# Mutating a minibinder against a HigA family antidote protein

The target was a bacterial addiction module antidote protein of the HigA family, or possibly one domain of it: MTHTHPGGTIKDACLDELGLNVTDGAKVLGVTRNTLSRIVNGHSGISADMAIRLEKAGWSNADMWLRLQAAYDLAQARLHEDEIHVERYELA

The starting design was a 72-residue minibinder: MKKKKKKRKRFKKRFFSNILKELEEIGETYMEVFEKKFKKGKGSIEDVIEDFADFFYQFYAILYDFLKWLKQ

Here is the predicted structure of the unmutated complex.
């Protein structure tokens, strides 16, 4: 495991720098502590709903967060691409 | 107040540094993907070019969105 997931950026760039713990951050974003905890620990990705909440809180914009999450997810999938078995669909 | 302006400036600077760090790590992941494919003898120049193009496009798009926010 060599890479920081995007949820860690929420913790490092937003929560820690503003002196907010996860409970405080969840209140700001209008979600449960467990919801935010799963994201900052990498157990869940940043959803479109969460990306908008981050934007409304003044923490970058929703597009940035969604692109970052997609880039991370695709990179991780590429590392394990050889374990994904799909044959090309052939038209008749 | 001067204290709030200085705090906001530091926040944006640290945020930018964190975004760059995350992007660097994603780039390192793509380098690992290339090395894995090459060692298995399955990598082609075309595949490497496509992976690099995908990364640079994502890198540009993420930074563009972030810089728009920094200018607010």
């Amino acid at each position: 495991m060599t890479h920081t997931h995007p949820g860690g950026t929420i913790k490092d760039a937003c929560l820690d720098e503003l002196g907010l713990n996860v409970t405080d951050g969840a209140k700001v974003l209008g979600v449960t502590r467990n919801t935010l905890s799963r994201i900052v620990n990498g157990h869940s990705g940043i959803s479109a709903d969460m990306a908008i909440r981050l934007e409304k809180a003044g923490w970058s914009n929703a597009d940035m967060w969604l692109r970052l999450q997609a880039a991370y997810d695709l990179a991780q999938a590429r590392l394990h691409e050889d374990e994904i078995h799909v044959e090309r669909y052939e038209l008749a | 107040m001067k204290k709030k302006k200085k705090k906001r400036k530091r926040f944006k600077k640290r945020f930018f540094s964190n975004i760059l760090k995350e992007l660097e790590e994603i780039g390192e992941t793509y380098m690992e993907v290339f090395e894995k494919k090459f060692k298995k003898g399955k990598g082609s120049i075309e595949d490497v070019i496509e992976d690099f193009a995908d990364f640079f496009y994502q890198f540009y798009a993420i930074l563009y969105d972030f810089l728009k926010w920094l200018k607010q």

The binder laid two helices across an extended site. Helix 1 ran from a hydrophobic patch around target A13, C14, W59 and W65, bordered by acidic D12 and E17, past L68, A71 and A75 to charged R78, E81 and D82. Helix 2 met the target's G58–N61 loop and the helix carrying D63, M64 and R67.

All structures and binding outcomes here were computed, not measured. Each round mutated the running best, initially the starting design.

## Round 1: I19S and I62M

With I19S and I62M, the binder was predicted to bind far worse. Binder I19, in helix 1, had rested against target M64, whereas serine only grazed target T9. On helix 2, M62 kept target M64 and L68 but lost R67. Putting a small polar group in place of hydrophobic packing may have been costly. Both mutations were dropped.

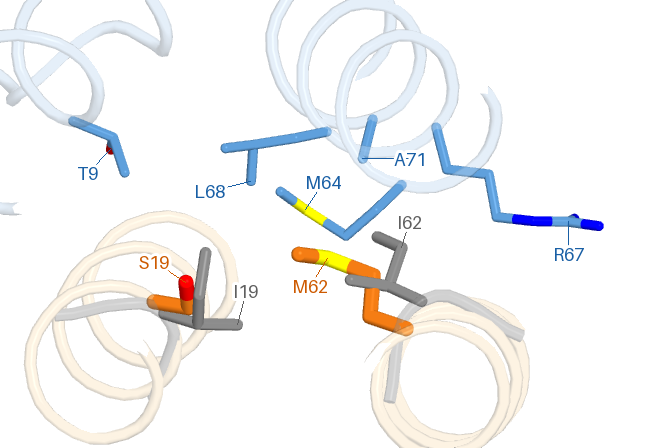
I62M and I19S, with old side chains in gray, new ones in orange, and target T9, M64, R67 and L68 in blue. In every panel, a dashed line is a polar contact in that particular model; the text goes by what most predictions agree on, which may be fewer bonds.

## Round 2: I26F, V33K and D65E

Under I26F, V33K and D65E, predicted affinity fell sharply, and the starting design stayed. Binder F26 traded target Y72 for A75. Binder K33 gave up valine's packing and brought a positive charge near target R78. Binder E65 lost the salt bridge to target R67 while remaining beside acidic D63, so repulsion plausibly acted at both places.

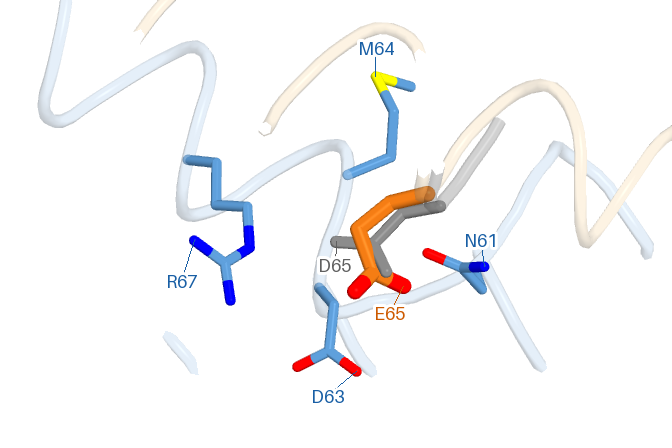
D65E beside target N61, D63, M64 and R67.

## Round 3: F15M, N18S and E22L

The F15M, N18S and E22L variant's modelled grip was tighter than before, making it the running best. Along helix 1, flexible M15 retained most of phenylalanine's hydrophobic contacts, and S18 hydrogen-bonded to target D12. Binder L22 added target H5 and P6 to T4 and L68, suggesting that a nonpolar side chain suited this spot. Binder R14 also gained a salt bridge to target D12. No single mutation could be credited.

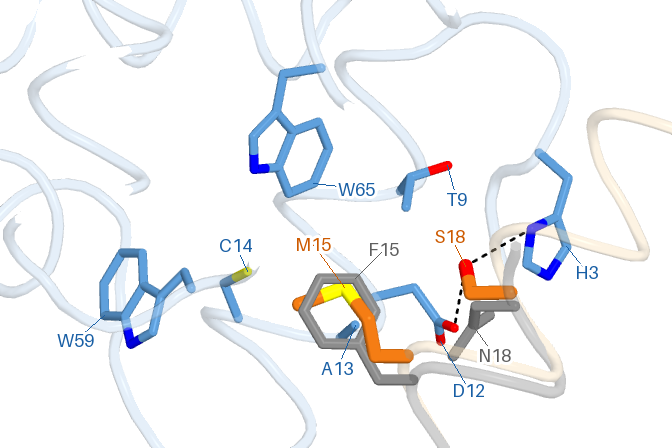
F15M and N18S near target D12, A13, C14, W59 and W65.

## Round 4: F11L, S18L and F66Y

F11L, S18L and F66Y left the binder with far worse predicted binding and were discarded. Leucine at binder position 11 no longer reached target L18 and W59 as the ring had. Leucine at binder position 18 could not hydrogen-bond to target D12, and binder R14 lost its salt bridges. New packing between binder Y66 and target M64 apparently did not compensate.

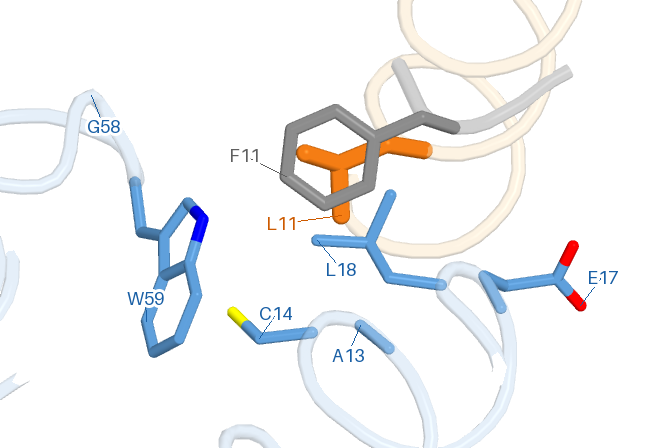
F11L beside target A13, C14, L18 and W59.

## Round 5: R14K, E32F, D65R and W69T

Under R14K, E32F, D65R and W69T, computed affinity dropped steeply, and none was kept. The variant could not be placed reliably, so its contacts were unknown. Previously, binder R14 had paired with target D12 and E17, and binder E32 had touched target L79. On helix 2, D65 had paired with target R67, which an arginine might repel, and W69 had covered the target loop.

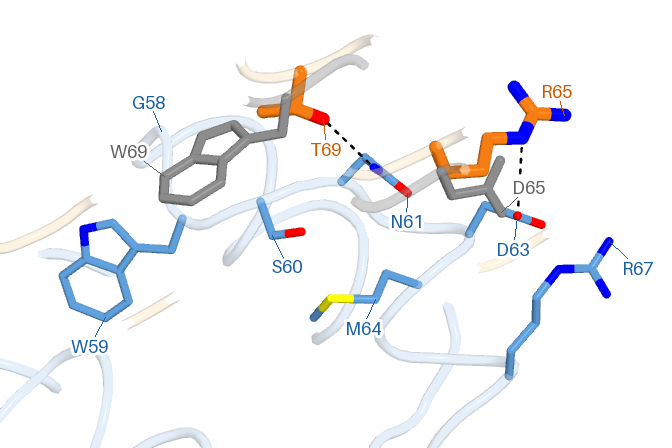
D65R and W69T with target G58, S60, D63 and R67.

## Round 6: L22V, F56L, Q58R and I62V

The L22V, F56L, Q58R and I62V variant was predicted to grip more tightly and became the running best. Both valines kept their predecessors' partners, including target L68. Binder R58 still lay against target A71, and binder position 56 still had no lasting contact. Binder S18 gained a hydrogen bond to target T9, while binder E25 and W69 lost theirs to the target backbone. Smaller side chains may have let the helices settle better, but the contacts gave no clear explanation.

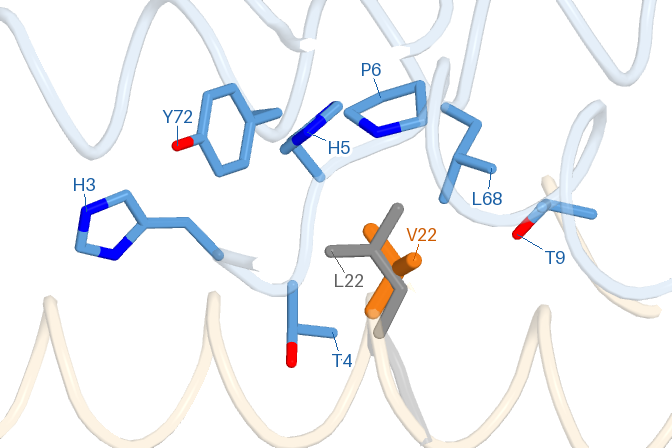
L22V among target T4, H5, P6 and L68.

## Round 7: F11K, E25Y and A61I

With F11K, E25Y and A61I, the binder was expected to bind far worse, so the running best stood. No trustworthy placement emerged. Before, binder E25 had touched target T4, binder A61 had touched target R67, and binder F11 had sat among target A13, C14, L18 and W59. Burying lysine's charge in that hydrophobic patch would probably be expensive.

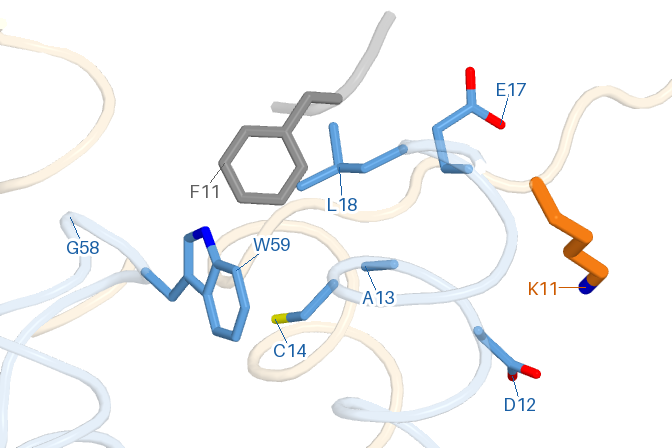
F11K, with the variant laid onto the earlier design's pose, near target A13, C14, L18 and W59.

## Round 8: L23V and W69Q

Under L23V and W69Q, modelled affinity went down a long way, and neither was retained. Shortening binder L23 nearly removed its contact with target L68. Binder Q69 hydrogen-bonded to target S60 and N61 but lost tryptophan's packing against G58 and W59. Hydrogen bonds must compete with water, so they may have been a poor exchange for a broad aromatic surface.

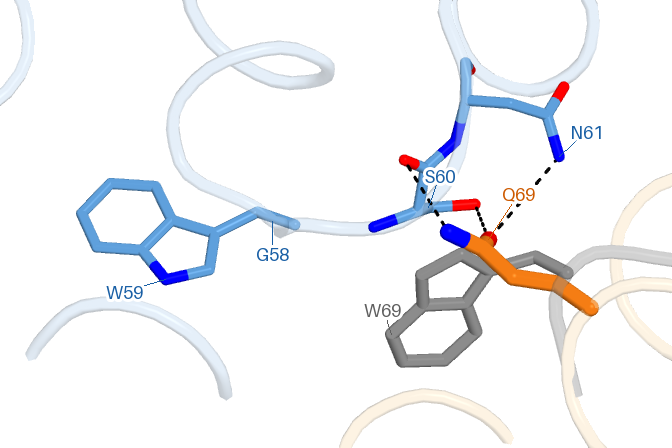
W69Q against target G58, W59, S60 and N61.

## Round 9: E25S and D65S

The E25S and D65S variant had a tighter predicted grip, and both serines joined the running best. Binder S25 formed a hydrogen bond to the backbone of target T4. Binder D65 had paired with target R67 at the price of sitting near acidic D63, whereas neutral serine hydrogen-bonded to both. Relief of that repulsion was a plausible contributor, although salt bridges also appeared from binder K36 to target D82 and from binder D51 to target R78.

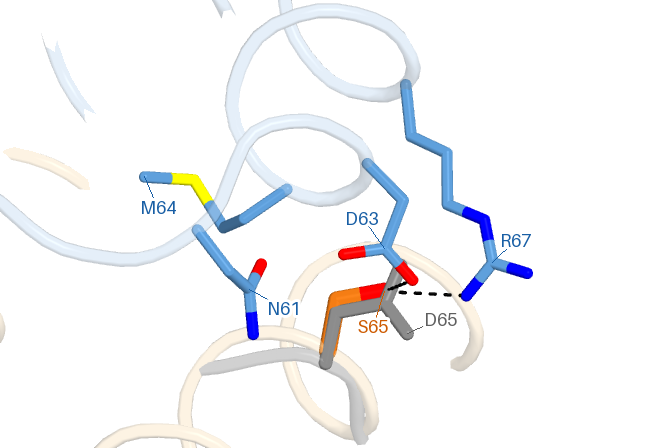
D65S beside target N61, D63, M64 and R67.

## Round 10: R14F, I26V, D51E and F66Y

After R14F, I26V, D51E and F66Y, the binder was computed to bind worse, and the set was dropped. Binder F14 touched target E17 but could not replace arginine's salt bridges to D12 and E17. Binder E51 lost target R78 despite keeping its charge. Binder V26 held its partners and Y66 added packing, so the lost charge pairs seemed the likelier cause.

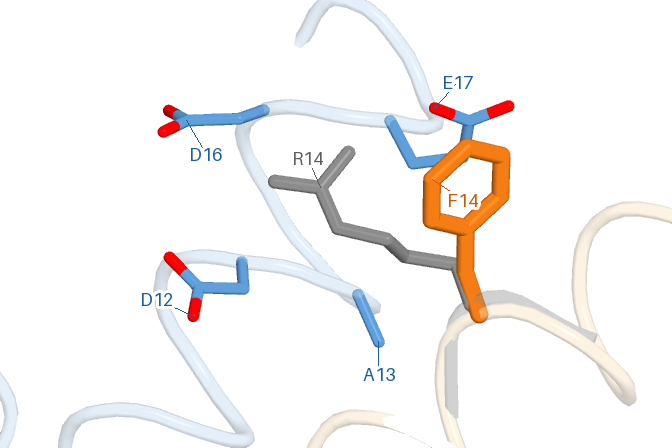
R14F near target D12, A13, D16 and E17.

## Round 11: K21E, I26E, K40R and A61I

Under K21E, I26E, K40R and A61I, predicted affinity fell greatly, leaving the running best unchanged. Binder E21 approached the like charge of target D12. Binder E26 hydrogen-bonded to the backbone of target Y72, but its carboxylate probably suited the nonpolar surroundings of A71 and A75 poorly. Binder R40 preserved the salt bridge to target D82, while binder I61 lost a backbone hydrogen bond to target R67.

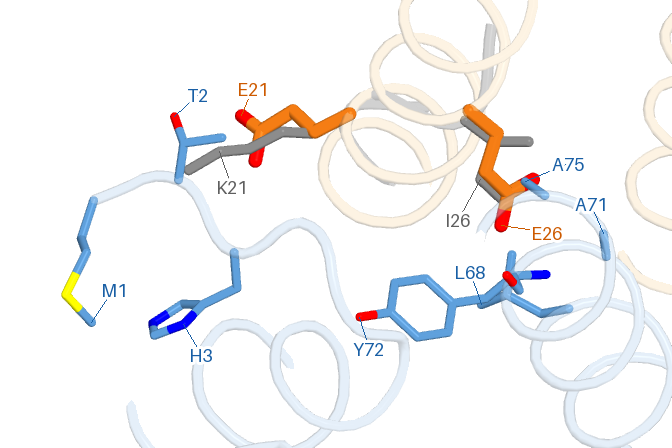
I26E and K21E with target H3, A71, Y72 and A75.

## Round 12: S18G, L23I, S25K and R58E

The S18G, L23I, S25K and R58E variant's modelled grip was looser, and it was set aside. Lacking a hydroxyl, binder G18 made only a backbone hydrogen bond to target T9. Binder I23 scarcely reached target L68, and binder K25 lost serine's hydrogen bond to target T4. Binder E58 still touched target A71. Several small losses may have added up.

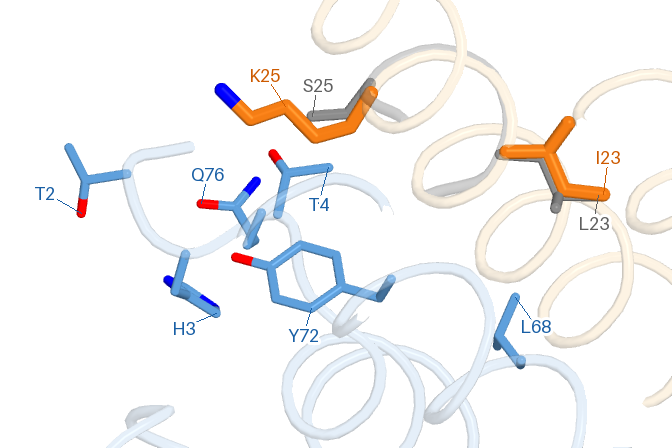
S25K and L23I near target T4, L68 and Y72.

## Round 13: I26V and K71R

With I26V and K71R, the binder was predicted to bind about as well as before, and the running best stayed. Binder V26 kept target A71 but lost Y72, while binder position 71 had no steady contact with either side chain. A slightly smaller hydrophobic residue therefore seemed tolerable at binder position 26.

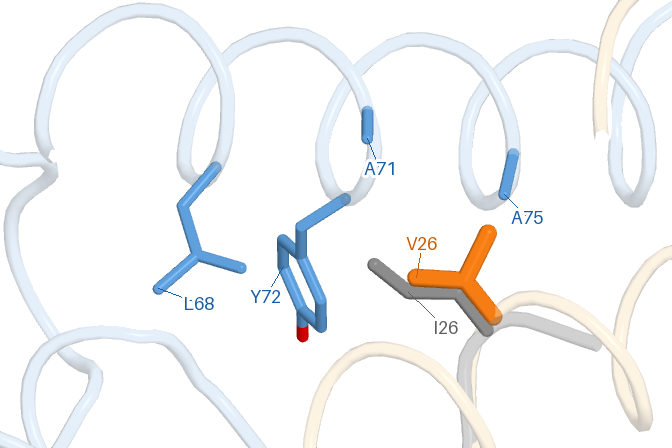
I26V beside target L68, A71, Y72 and A75.

## Round 14: R14K, V22Q, T29I and E32D

Under R14K, V22Q, T29I and E32D, computed affinity went down, and none went forward. Binder K14, although still positive, lost the salt bridges to target D12 and E17, and the shorter binder D32 lost the hydrogen bond to target H3. Binder I29 kept threonine's partners. Binder Q22 gained contacts with target T4 and H5, a reminder that added contacts at one position need not improve the whole interface.

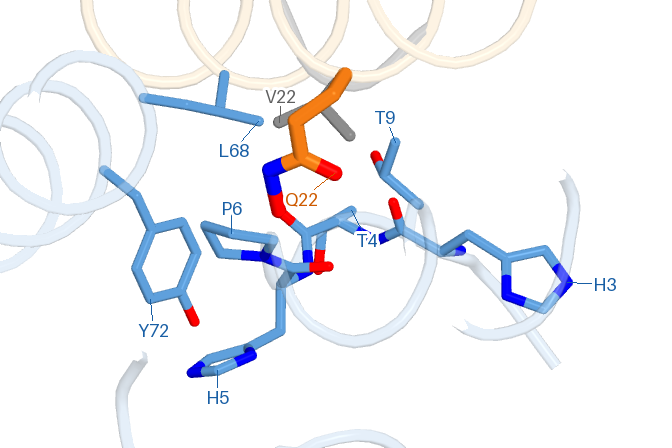
V22Q among target T4, H5, P6 and L68.

## Round 15: M15W, S25L, E28V and W69T

The M15W, S25L, E28V and W69T variant had a much looser predicted grip and was discarded. Bulky binder W15 touched more of the target, but neighbouring F11 lost target A13 and C14, suggesting crowding. Binder L25 lost the hydrogen bond to target T4, and binder V28 lost target M1. Binder T69, like glutamine earlier, gave up target W59 and hydrogen-bonded to N61.

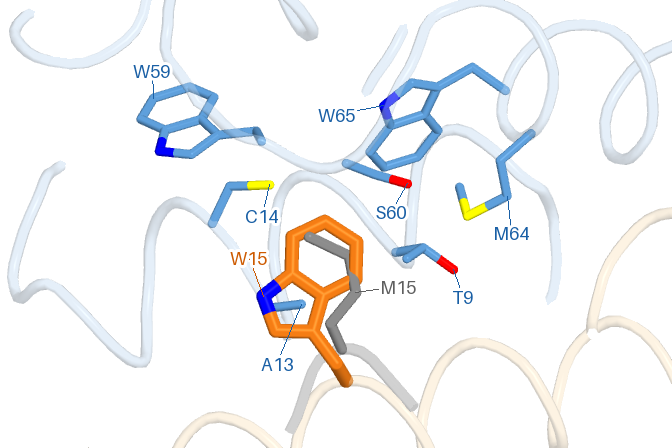
M15W among target T9, A13, C14, W59 and W65.

## Round 16: M15V, I19V, V22S and R58V

M15V, I19V, V22S and R58V gave far worse modelled binding and were not kept. Binder V15 retained target A13 but fell short of W59 and W65, and binder S22 lost target P6. The valines at binder positions 19 and 58 kept their partners. Shrinking so many side chains together probably left the hydrophobic centre underfilled.

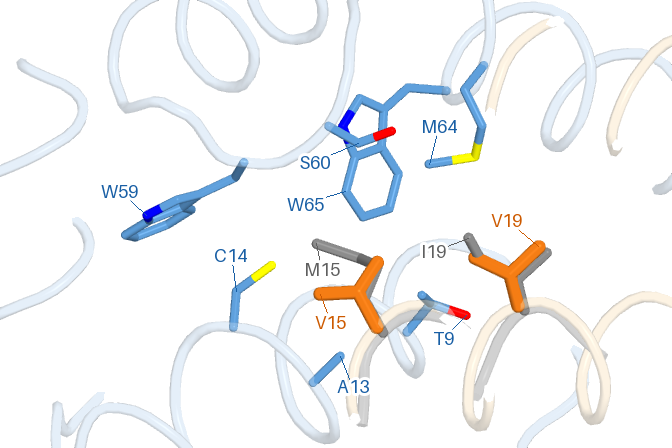
M15V and I19V near target A13, W59, M64 and W65.

## Round 17: E28K and Y30E

Under E28K and Y30E, expected affinity declined, and both were dropped. Binder K28 lost contact with target M1, while binder E30 only brushed target A75, where the tyrosine had packed. Hydrogen bonds to target H3 and T4 also disappeared. Either mutation could have been responsible.

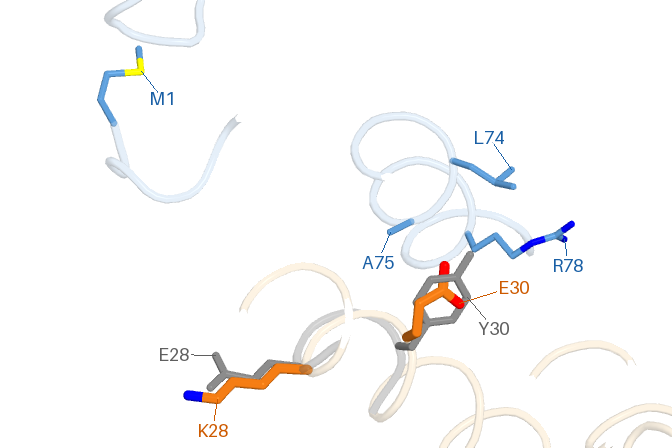
Y30E and E28K with target M1, L74, A75 and R78.

## Round 18: I26V and Y30E

The I26V and Y30E variant's predicted grip was looser than that of the running best, which stayed. Binder V26 kept target A71 and Y72, but binder E30 again hardly reached target A75. Because I26V had been tolerated in round 13, Y30E was the likelier cause, perhaps because a carboxylate replaced a ring against a nonpolar surface.

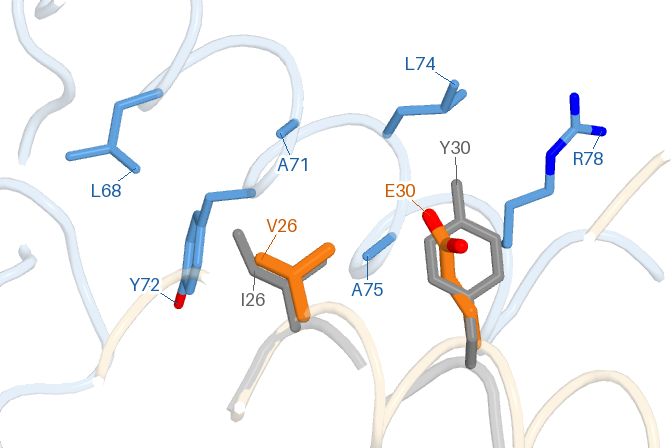
I26V and Y30E near target A71, Y72 and A75.

## The final design

The overall best came from round 9 and was predicted to bind far better than the start. It carried F15M, N18S, E22V, E25S, F56L, Q58R, I62V and D65S.

Its sequence was: MKKKKKKRKRFKKRMFSSILKVLESIGETYMEVFEKKFKKGKGSIEDVIEDFADFLYRFYAVLYSFLKWLKQ

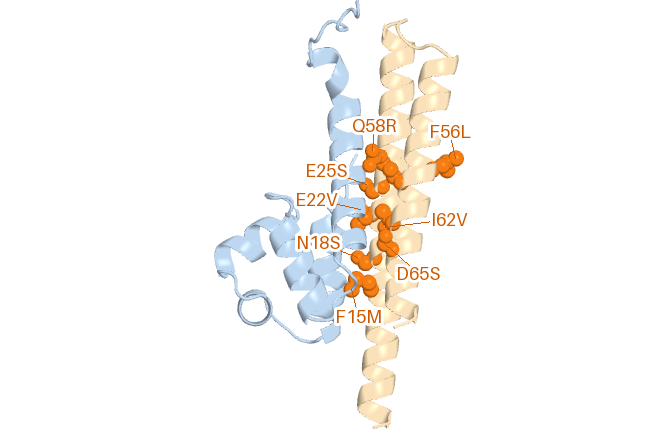
The whole final complex, with the target in pale blue, the binder in pale orange and side chains that differ from the start as orange spheres.

## What this target wants from a binder

Most mutations came in groups, so these preferences are inferences. The predictions favored a hydrophobic core of well-matched sizes: aromatic binder F11 and W69 around target W59, flexible M15 beside them, I19 against target M64, and V22, L23 and V62 around target L68. Farther along, they favored isoleucine or valine at binder position 26 and tyrosine at 30, facing target A71 and A75.

Around that core, they favored arginine at binder position 14 for target D12 and E17, and serines at binder positions 18, 25 and 65 for short hydrogen-bonding side chains. Binder K36, K37 and K40 complemented target E81 and D82, though their contribution was little tested.

The predictions argued against charges at binder positions 11, 26 and 30, and against like charges near target D12, D63 or R78. They also disfavored tryptophan or valine at binder position 15, β-branched replacements for binder L23, and trading the ring of binder W69 for a smaller polar side chain.